Designing a small binder for a Paenibacillus N-acetyltransferase

A phenylalanine sits on one of the target's beta strands, its flat, greasy ring next door to a polar histidine. The target is an N-acetyltransferase from Paenibacillus, possibly a single domain of it, and the binder is a helical miniprotein of 69 residues.

Target sequence: MTITTDLIYFRYLTEEDAPALLSLMHRNRAHFEPFTITRPDTFYTLEEQTARIRMWDENRSADKSYNFGLFFKENDELIGELSLFHVAREPAHKCMMGYCLDHAYQGKGIMSQAARLALDFAFDEAGFHRVEAGVMPHNVGSIRVLEKAGFQREGVARKNVKINGVWQDHVMFAILEEDERPRS

Starting binder: MRGYPNEEDQMLIFLRENGLTLADLDEGDADSDDDDADPLLRLARRYFRGDDRAYDQVRRYAKLRRRAR

Co-folded model of the target and the binder:
């Protein structure tokens, strides 16, 4: 499955993509670290990235998550990852959205475009009613991405998740199938 | 990774706390009762293969294992 705009396209990764996924993770290790759990050195091996892709395939088959590689059209470079996770069907029909982008591609509106395409998939193909996101307050870039994609702020989840020994607040966002949202 | 922790993060935290990797989960056949397999690894493989009951069992087993030690 491939979803595309003028600049980018999505697809599911295969094991052939494991070297590119490793390269993406390795070159962004310092840039991602402030916003996520600390990964052990074993995370940055070809074997572990291959295992991630297999896990993503199995989770998708089980309707547990949907994980997309984000590619730059001009050179087919893997530049990010976007996921829909914490899938809850009847009676909620909702999931959460998360993503990462290569630091070299920041500031170009790319991730907002990616989020809009992922919402089209979530609402038009995957049958979700609601998509949620949680962002640490200091992650101003991610907040802007969500706002530009049409997410609405719902509040602060106080001391929501322990990340690297510290309980972090999250600004909580959501968007509904019936909400007006930017397209194209 | 940016955003809210997901199922992968939950599994990776668990594996790290127990000295295991995602690649360790891949080495075994999902249907195999490998006699060399760590009980936590066997339960994590079932969760990885879509058995939701195994996820709760993995969490409970890991908690008890840490306390017994």
């Amino acid at each position: 499955m491939t979803i595309t705009t003028d600049l980018i396209y999505f697809r599911y990764l295969t094991e052939e993509d494991a070297p590119a996924l490793l390269s993406l993770m390795h070159r962004n290790r310092a840039h991602f670290e402030p916003f996520t759990i600390t990964r052990p050195d074993t995370f940055y091996t070809l074997e572990e990235q291959t295992a991630r892709i297999r896990m993503w395939d199995e989770n998708r088959s089980a309707d547990k998550s949907y994980n997309f590689g984000l590619f730059f059209k001009e050179n087919d470079e893997l530049i990010g990852e976007l996921s829909l996770f914490h899938v809850a069907r009847e009676p909620a029909h909702k999931c959460m959205m998360g993503y990462c982008l290569d630091h070299a591609y920041q500031g170009k509106g790319i991730m907002s475009q990616a989020a809009r395409l992922a919402l089209d998939f979530a609402f038009d193909e995957a049958g979700f009613h609601r998509v949620e996101a949680g962002v640490m307050p200091h992650n101003v870039g991610s907040i802007r991405v969500l706002e530009k994609a049409g997410f609405q702020r719902e509040g602060v989840a106080r001391k929501n998740v322990k990340i690297n020994g510290v309980w972090q607040d999250h600004v909580m966002f959501a968007i509904l199938e019936e909400d007006e949202r930017p397209r194209s | 990774m940016r955003g809210y922790p997901n199922e992968e993060d939950q599994m990776l935290i668990f594996l790290r706390e127990n000295g295991l990797t995602l690649a360790d989960l891949d080495e075994g056949d999902a249907d195999s009762d490998d006699d060399d397999a760590d009980p936590l690894l066997r339960l994590a493989r079932r969760y990885f293969r879509g058995d939701d009951r195994a996820y709760d069992q993995v969490r409970r087993y890991a908690k008890l294992r840490r306390r017994a030690r």

Every structure and every effect on binding here is computed, and none is measured. Each mutant is built from the baseline, the best design so far, and compared with it. The starting binder has no reliably predicted position on the target.

How is the predicted thermodynamic favourability of binding affected by Ala23Glu? Result: it goes down. The mutation puts an acid in place of a methyl group on the binder's second helix. Neither version docks convincingly, so no contact explains the drop, and the baseline stands.

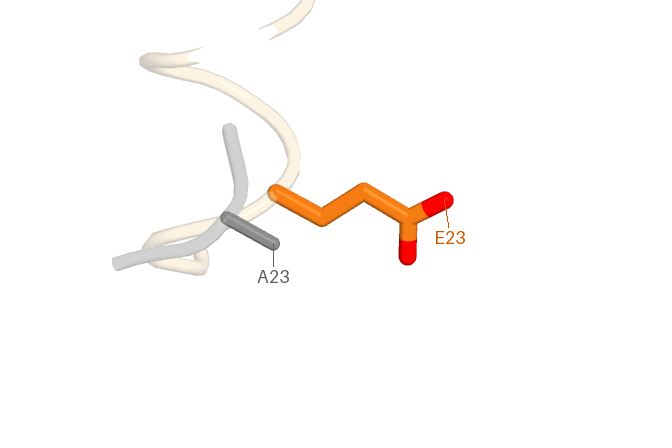
Ala23Glu, with the old binder overlaid on the new pose and no target residue near enough to draw; close-ups show the old side chain in gray, the new in orange and target residues in blue. Each close-up shows one of several predicted models, with close polar atoms joined by dashes; only those that persist from model to model count as bonds in the text.

Could Met1Glu, Glu7Ile and Asp9Ser together cost the binder some of its grip? Result: yes, the predicted grip loosens. The binder's tip gains a charge while its first helix loses two. The placement stays uncertain, no single mutation can be blamed, and all are dropped.

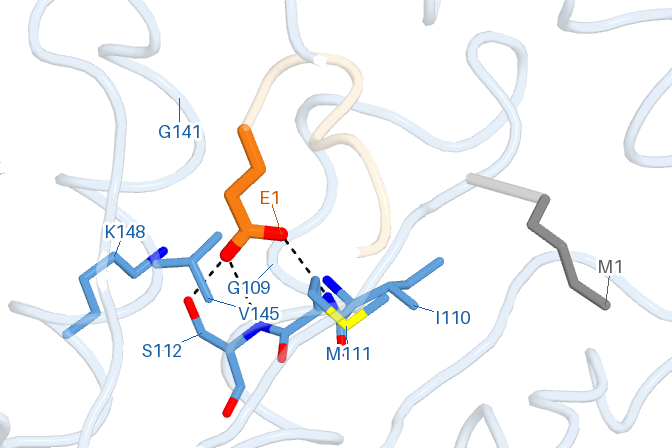
Met1Glu, old binder overlaid on the new pose, with target residues including Ile110, Met111, Val145 and Lys148.

Is the Ala23Lys variant predicted to bind more tightly than the baseline? Result: no, about as tightly. A long, positive side chain on the second helix leaves the docking unresolved, and alanine stays.

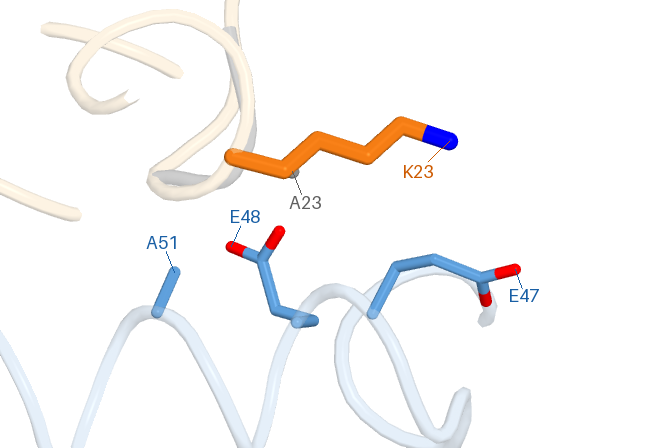
Ala23Lys with the target's Glu47, Glu48 and Ala51.

What does Ile13Val do to the computed favourability of binding? Result: it is essentially unaffected. Valine trims one carbon from a branched hydrophobic residue in the first helix. There is no dependable interface in which to judge the trim, and it is not kept.

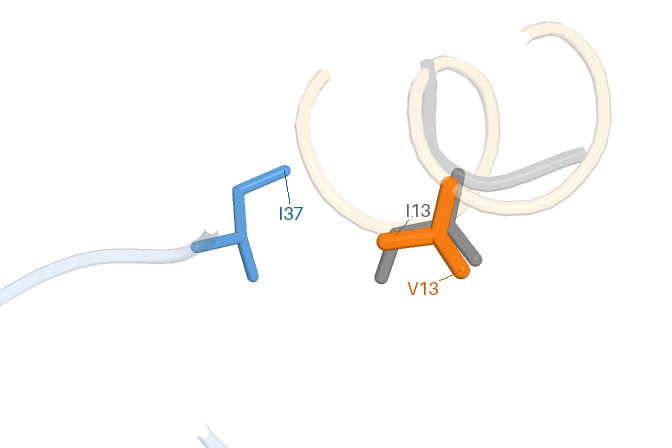
Ile13Val with the target's Ile37.

Could Leu22Val weaken the binder's hold? Result: yes, the modelled hold loosens. Valine is shorter than leucine and generally less comfortable in a helix, which may matter in the binder's second helix, though no trustworthy contacts confirm it. Leucine stays.

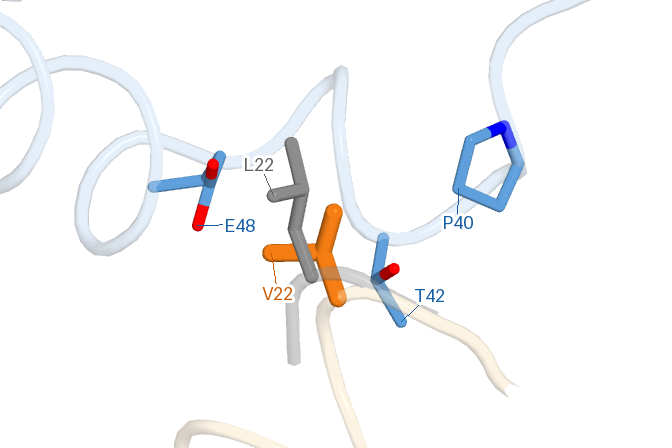
Leu22Val, old binder overlaid on the new pose, with the target's Pro40, Thr42 and Glu48.

Should a mutant combining Met1Tyr, Asp9Tyr and Phe48Val bind more tightly than the baseline? Result: no, it is predicted to bind about as tightly. Aromatic rings arrive at the binder's tip and first helix, and one leaves its third helix. The binder still finds no definite seat, and the set is discarded.

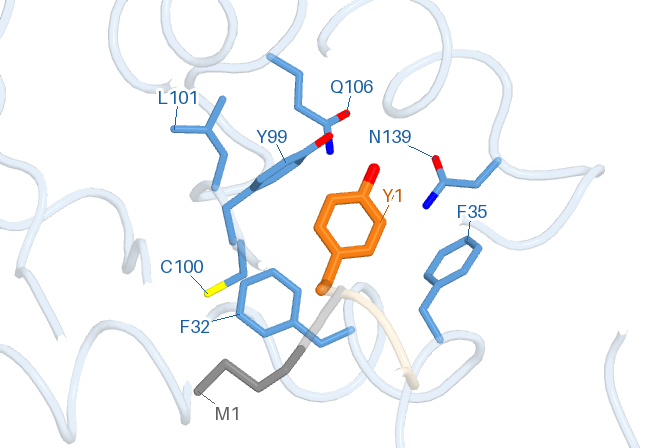
Met1Tyr with target residues including Phe32, Phe35, Tyr99 and Cys100.

How does the predicted favourability of binding respond to Met1Ile with Glu8Lys? Result: it falls. A branched side chain replaces the flexible methionine, and a charge on the first helix is reversed. The pose is too doubtful to separate their effects, and neither is kept.

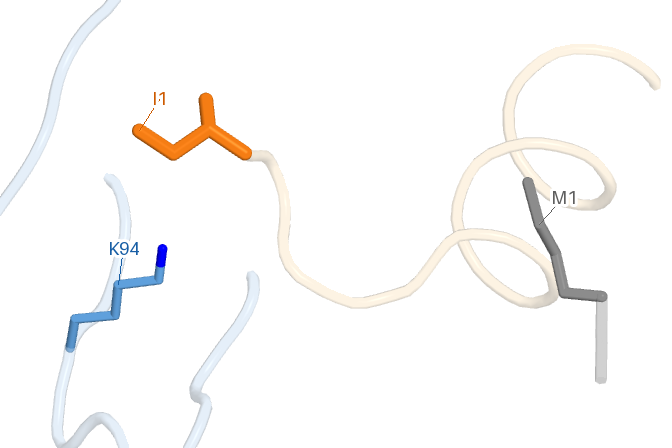
Met1Ile, old binder overlaid on the new pose, with the target's Lys94.

Could Glu7Gln, Glu8Ala and Leu22Gln cost the binder some grip? Result: yes, the computed grip slackens. The first helix gives up two acids, and a hydrophobic spot on the second turns polar. Again there are no reliable contacts to consult, and the baseline is unchanged.

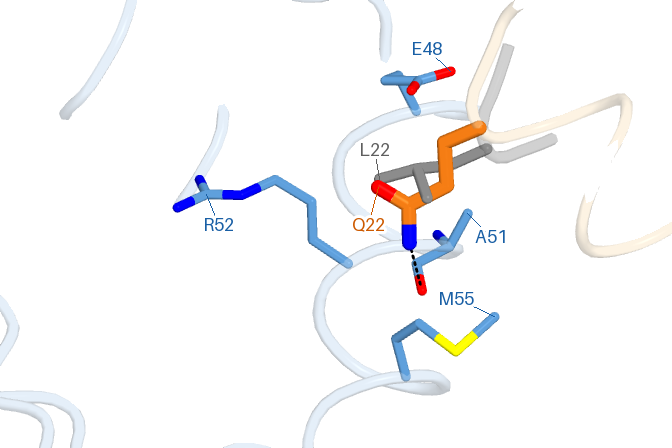
Leu22Gln with the target's Glu48, Ala51, Arg52 and Met55.

Does the variant carrying Pro5Ala and Leu22Glu bind more tightly in the prediction? Result: no, less tightly. The binder's opening loop loses a rigid proline and its second helix gains a charge, so far without a settled pose, and both mutations are dropped. Every replacement of Leu22 has come with a decline, which hints that leucine is useful, although only valine was tested alone.

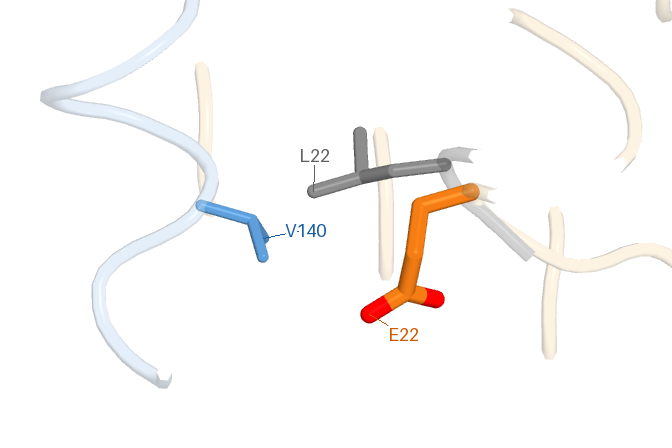
Leu22Glu, old binder overlaid on the new pose, with the target's Val140.

How is the modelled favourability of binding affected by Asp9Gln? Result: it goes down. A longer, neutral amide replaces an acid on the first helix. With both placements uncertain, the cause is unclear, and aspartate stays.

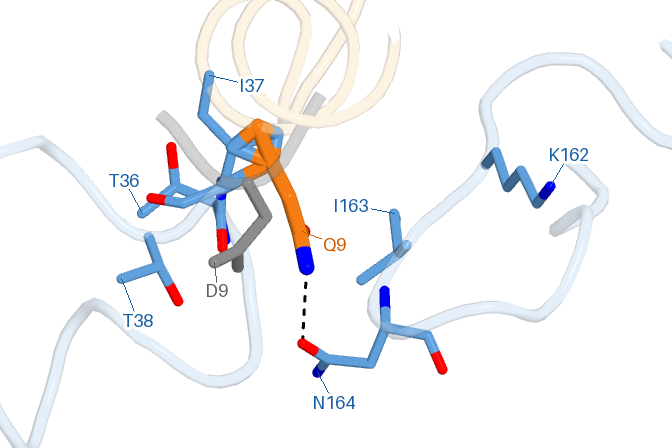
Asp9Gln, old binder overlaid on the new pose, with the target's Thr36 to Thr38 and Lys162 to Asn164.

Could Asp51Tyr loosen the binder's grip? Result: no, the predicted grip tightens greatly, and this mutant becomes the baseline. The binder now has a credible pose, yet Tyr51, in the loop before its fourth helix, makes no consistent contact with the target. The effect is presumably indirect, perhaps through the shape of that loop or the removal of a charge from a very acidic binder.

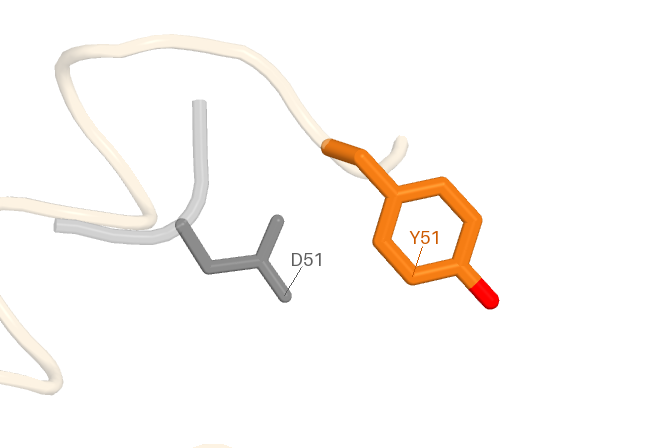
Asp51Tyr, old binder overlaid on the new pose, with no target residue close enough to show.

Is the mutant with Asn6Tyr and Tyr61Glu expected to bind more tightly than this baseline? Result: no, far less tightly, and it is set aside. In the baseline, Asn6 of the binder's opening loop rests against the target's Phe85. Tyr61, on the fourth helix, hydrogen bonds to the target's Glu48 and lies against its Ala51 and Met55. In the mutant the pose itself becomes unreliable. A ring at position 6 may be too bulky, while glutamate at 61 would give up the aromatic packing and face another acid. Either could be responsible.

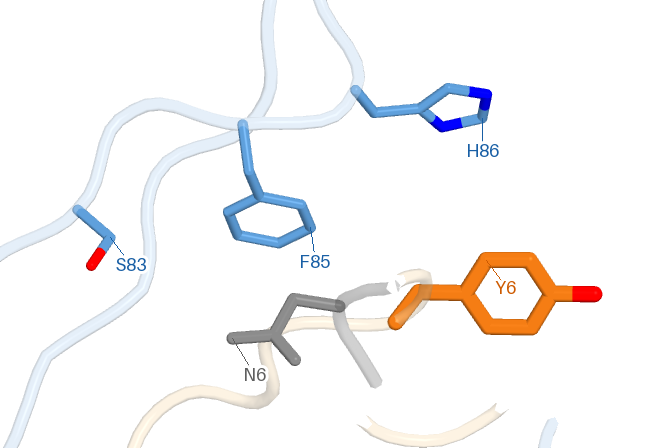
Asn6Tyr with the target's Ser83, Phe85 and His86.

What happens to the predicted favourability of binding when Asp9Gln is made in the current baseline? Result: it hardly moves, and aspartate is retained. The binder's Asp9 packs against the target's Ile37 and forms a salt bridge with Arg39, whereas glutamine only grazes those residues and Thr36. Elsewhere, the binder's Tyr51 picks up a hydrogen bond to the target's His86. That may offset the loss, or the salt bridge may simply be worth little.

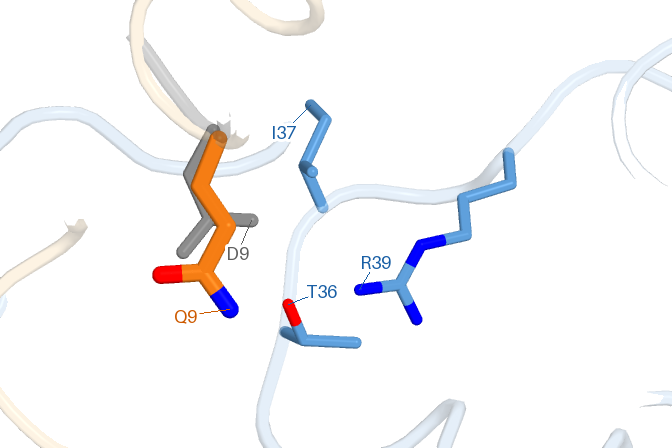
Asp9Gln with the target's Thr36, Ile37 and Arg39.

Could Asn6His, Arg16Leu and Arg53Ser cost the binder some of its hold? Result: yes, the computed hold loosens greatly, and none is carried forward. Where the binder's Asn6 packed against the target's Phe85, histidine only brushes it and nearby residues. Leu16, on the first helix, cannot make the hydrogen bond that arginine made to the target's Asn164. Ser53, on the fourth helix, loses arginine's contact with the target's His86.

The damage also spreads: the binder's Glu7 and Gln10 lose their hydrogen bonds to His86, and its Arg67 loses a salt bridge to the target's Glu58. Both mutants with a ring at position 6 fare badly, suggesting a cramped spot, but neither isolates that mutation.

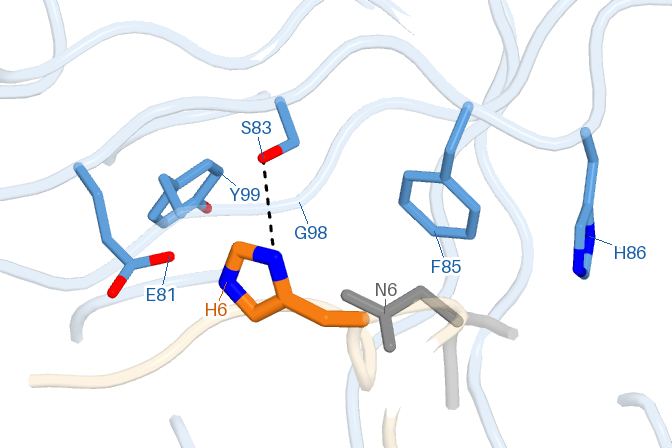
Asn6His with the target's Glu81, Ser83, Phe85, His86, Gly98 and Tyr99.

Is the Arg53Glu variant predicted to bind more tightly than the baseline? Result: no, roughly as tightly, so arginine stays. The binder trades its packing against the target's His86 for a salt bridge with the target's Lys64. Position 53 appears to accept either charge, perhaps because each long side chain finds a partner of its own.

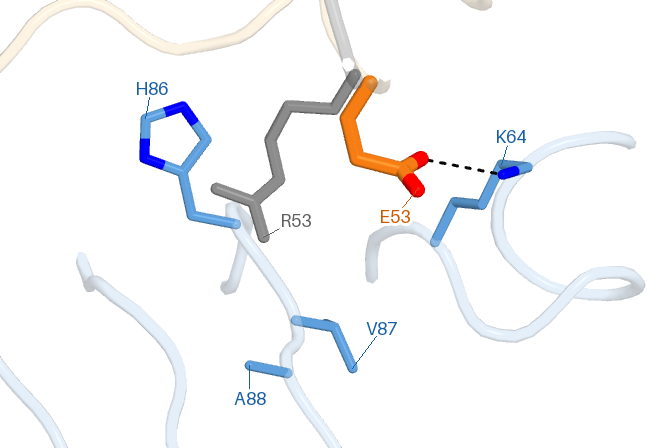
Arg53Glu with the target's Lys64, His86, Val87 and Ala88.

How does Ala23Glu affect the computed favourability of binding in the current baseline? Result: it goes up, and the mutant becomes the new baseline. Alanine has no lasting contact with the target, while glutamate just reaches the target's Thr42. Meanwhile the binder's Gln10 loses its hydrogen bond to the target's His86, so the contacts hardly account for the gain. The same mutation set back the starting design: a verdict reached without a settled pose need not hold once there is one.

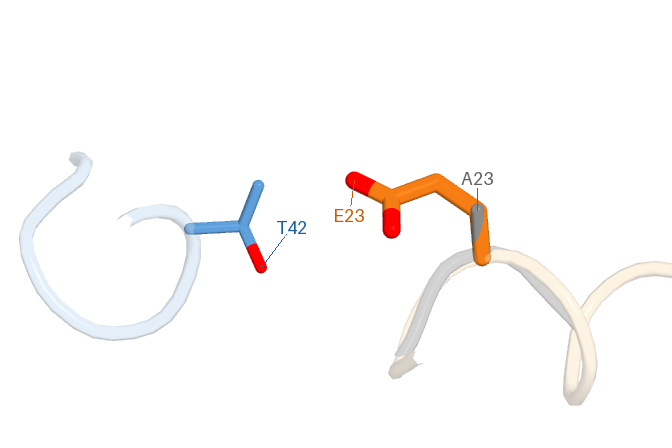
Ala23Glu with the target's Thr42.

Could Arg2Asp with Gln57Tyr weaken the binder's grip? Result: no, the predicted grip tightens, and both mutations join the baseline. The binder's Arg2 packs on the target's Thr36 and pairs with Glu81, but it also lies near the positive Arg39 and Arg52. Aspartate instead settles against the target's Gly98 and Tyr99, hydrogen bonding to the Tyr99 backbone through both its own backbone and its side chain. The backbone bond to the target's Asn139 survives. A short polar residue plausibly avoids the repulsion and lets the loop lie along the strand.

On the fourth helix, Tyr57 exchanges glutamine's hydrogen bond to the target's Asn59 for packing on Met55, whose flexible, sulfur-bearing side chain suits an aromatic partner. The opening loop also rearranges. The binder's Met1 gains a backbone hydrogen bond to Asn139, and its Tyr4 gives up contacts with the target's His86, Val161 and Gly134 backbone to pack on Phe85 and Met172. The credit cannot be divided between the mutations.

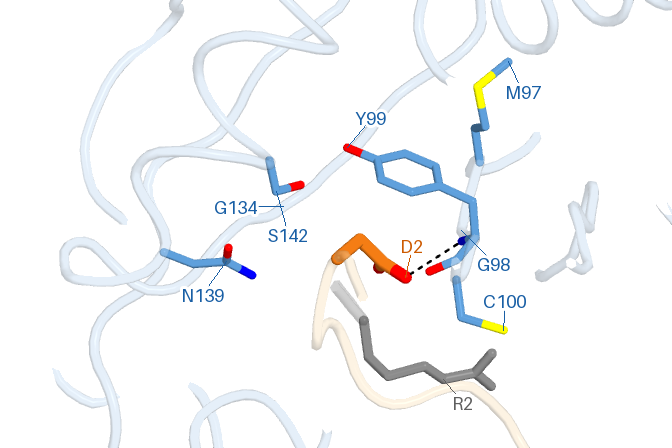
Arg2Asp with the target's Met97 to Cys100, Gly134, Asn139 and Ser142.

Is a variant with Asp2Ser, Arg16Gln and Tyr51Asp predicted to bind more tightly than the baseline? Result: yes, more tightly, and all three are kept. The binder's Ser2 preserves aspartate's hydrogen bonds to the target's Tyr99 and Asn139, and Gln16 preserves arginine's bond to the target's Asn164. Neither position seems to need a charge. Elsewhere, the binder's Tyr4 gains a hydrogen bond to the target's Asn160, while its Glu7 and Gln10 bond to the target's His86 again.

These bonds may explain the gain, though no one mutation can claim it. Position 51 has no regular contact before or after, so the tyrosine that first brought a credible pose appears dispensable in this sequence.

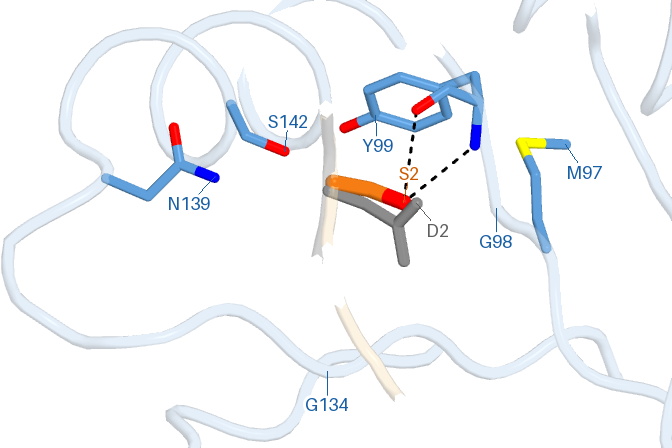
Asp2Ser with the target's Met97, Gly98, Tyr99, Gly134, Asn139 and Ser142.

This last mutant is the best design overall, with a confidently modelled interface and far better predicted binding than the start. Its net mutations are Arg2Ser, Arg16Gln, Ala23Glu and Gln57Tyr.

Final binder: MSGYPNEEDQMLIFLQENGLTLEDLDEGDADSDDDDADPLLRLARRYFRGDDRAYDYVRRYAKLRRRAR

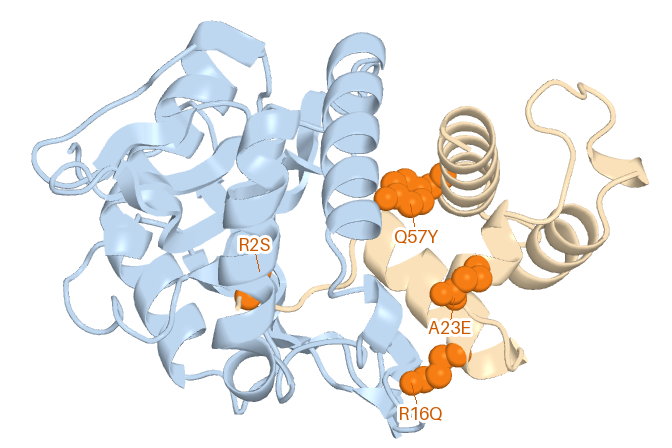
The whole final complex, with the target pale blue, the binder pale orange and side chains that differ from the start as orange spheres.

What, then, does this target want? The predictions favour an opening loop that lies against its strands. The binder's Met1 nestles among the target's Phe32, Phe35 and Cys100, a small polar residue at position 2 bonds to the Tyr99 backbone, and Tyr4 packs among Phe85, Met96, His170 and Met172. A compact asparagine at position 6 also rests on Phe85.

Along the first helix, the favoured design has polar residues at 7 and 10 for the target's His86, acids at 8 and 9 for its Arg52 and Arg39, hydrophobic residues at 12 and 13 for its Ile37, and a hydrogen-bonding side chain at 16 for its Asn164. On the second helix, Leu22 lies against the target's Pro40 and Phe43, with Glu23 against Thr42. On the fourth, Tyr57, Tyr61 and Leu64 cover the target's Met55, while Asp56, Arg60 and Arg65 pair with its Lys64, Glu58 and Glu48 respectively. Many of these roles are read from the modelled structure without a separate test.

The predictions tolerate glutamine at 9 in a docked binder and either charge at 53. They lean against arginine at 2, a ring at 6, leucine at 16, a shorter or polar residue at 22 and an acid at 61, with the caution that most of this evidence comes from mutants carrying several changes at once.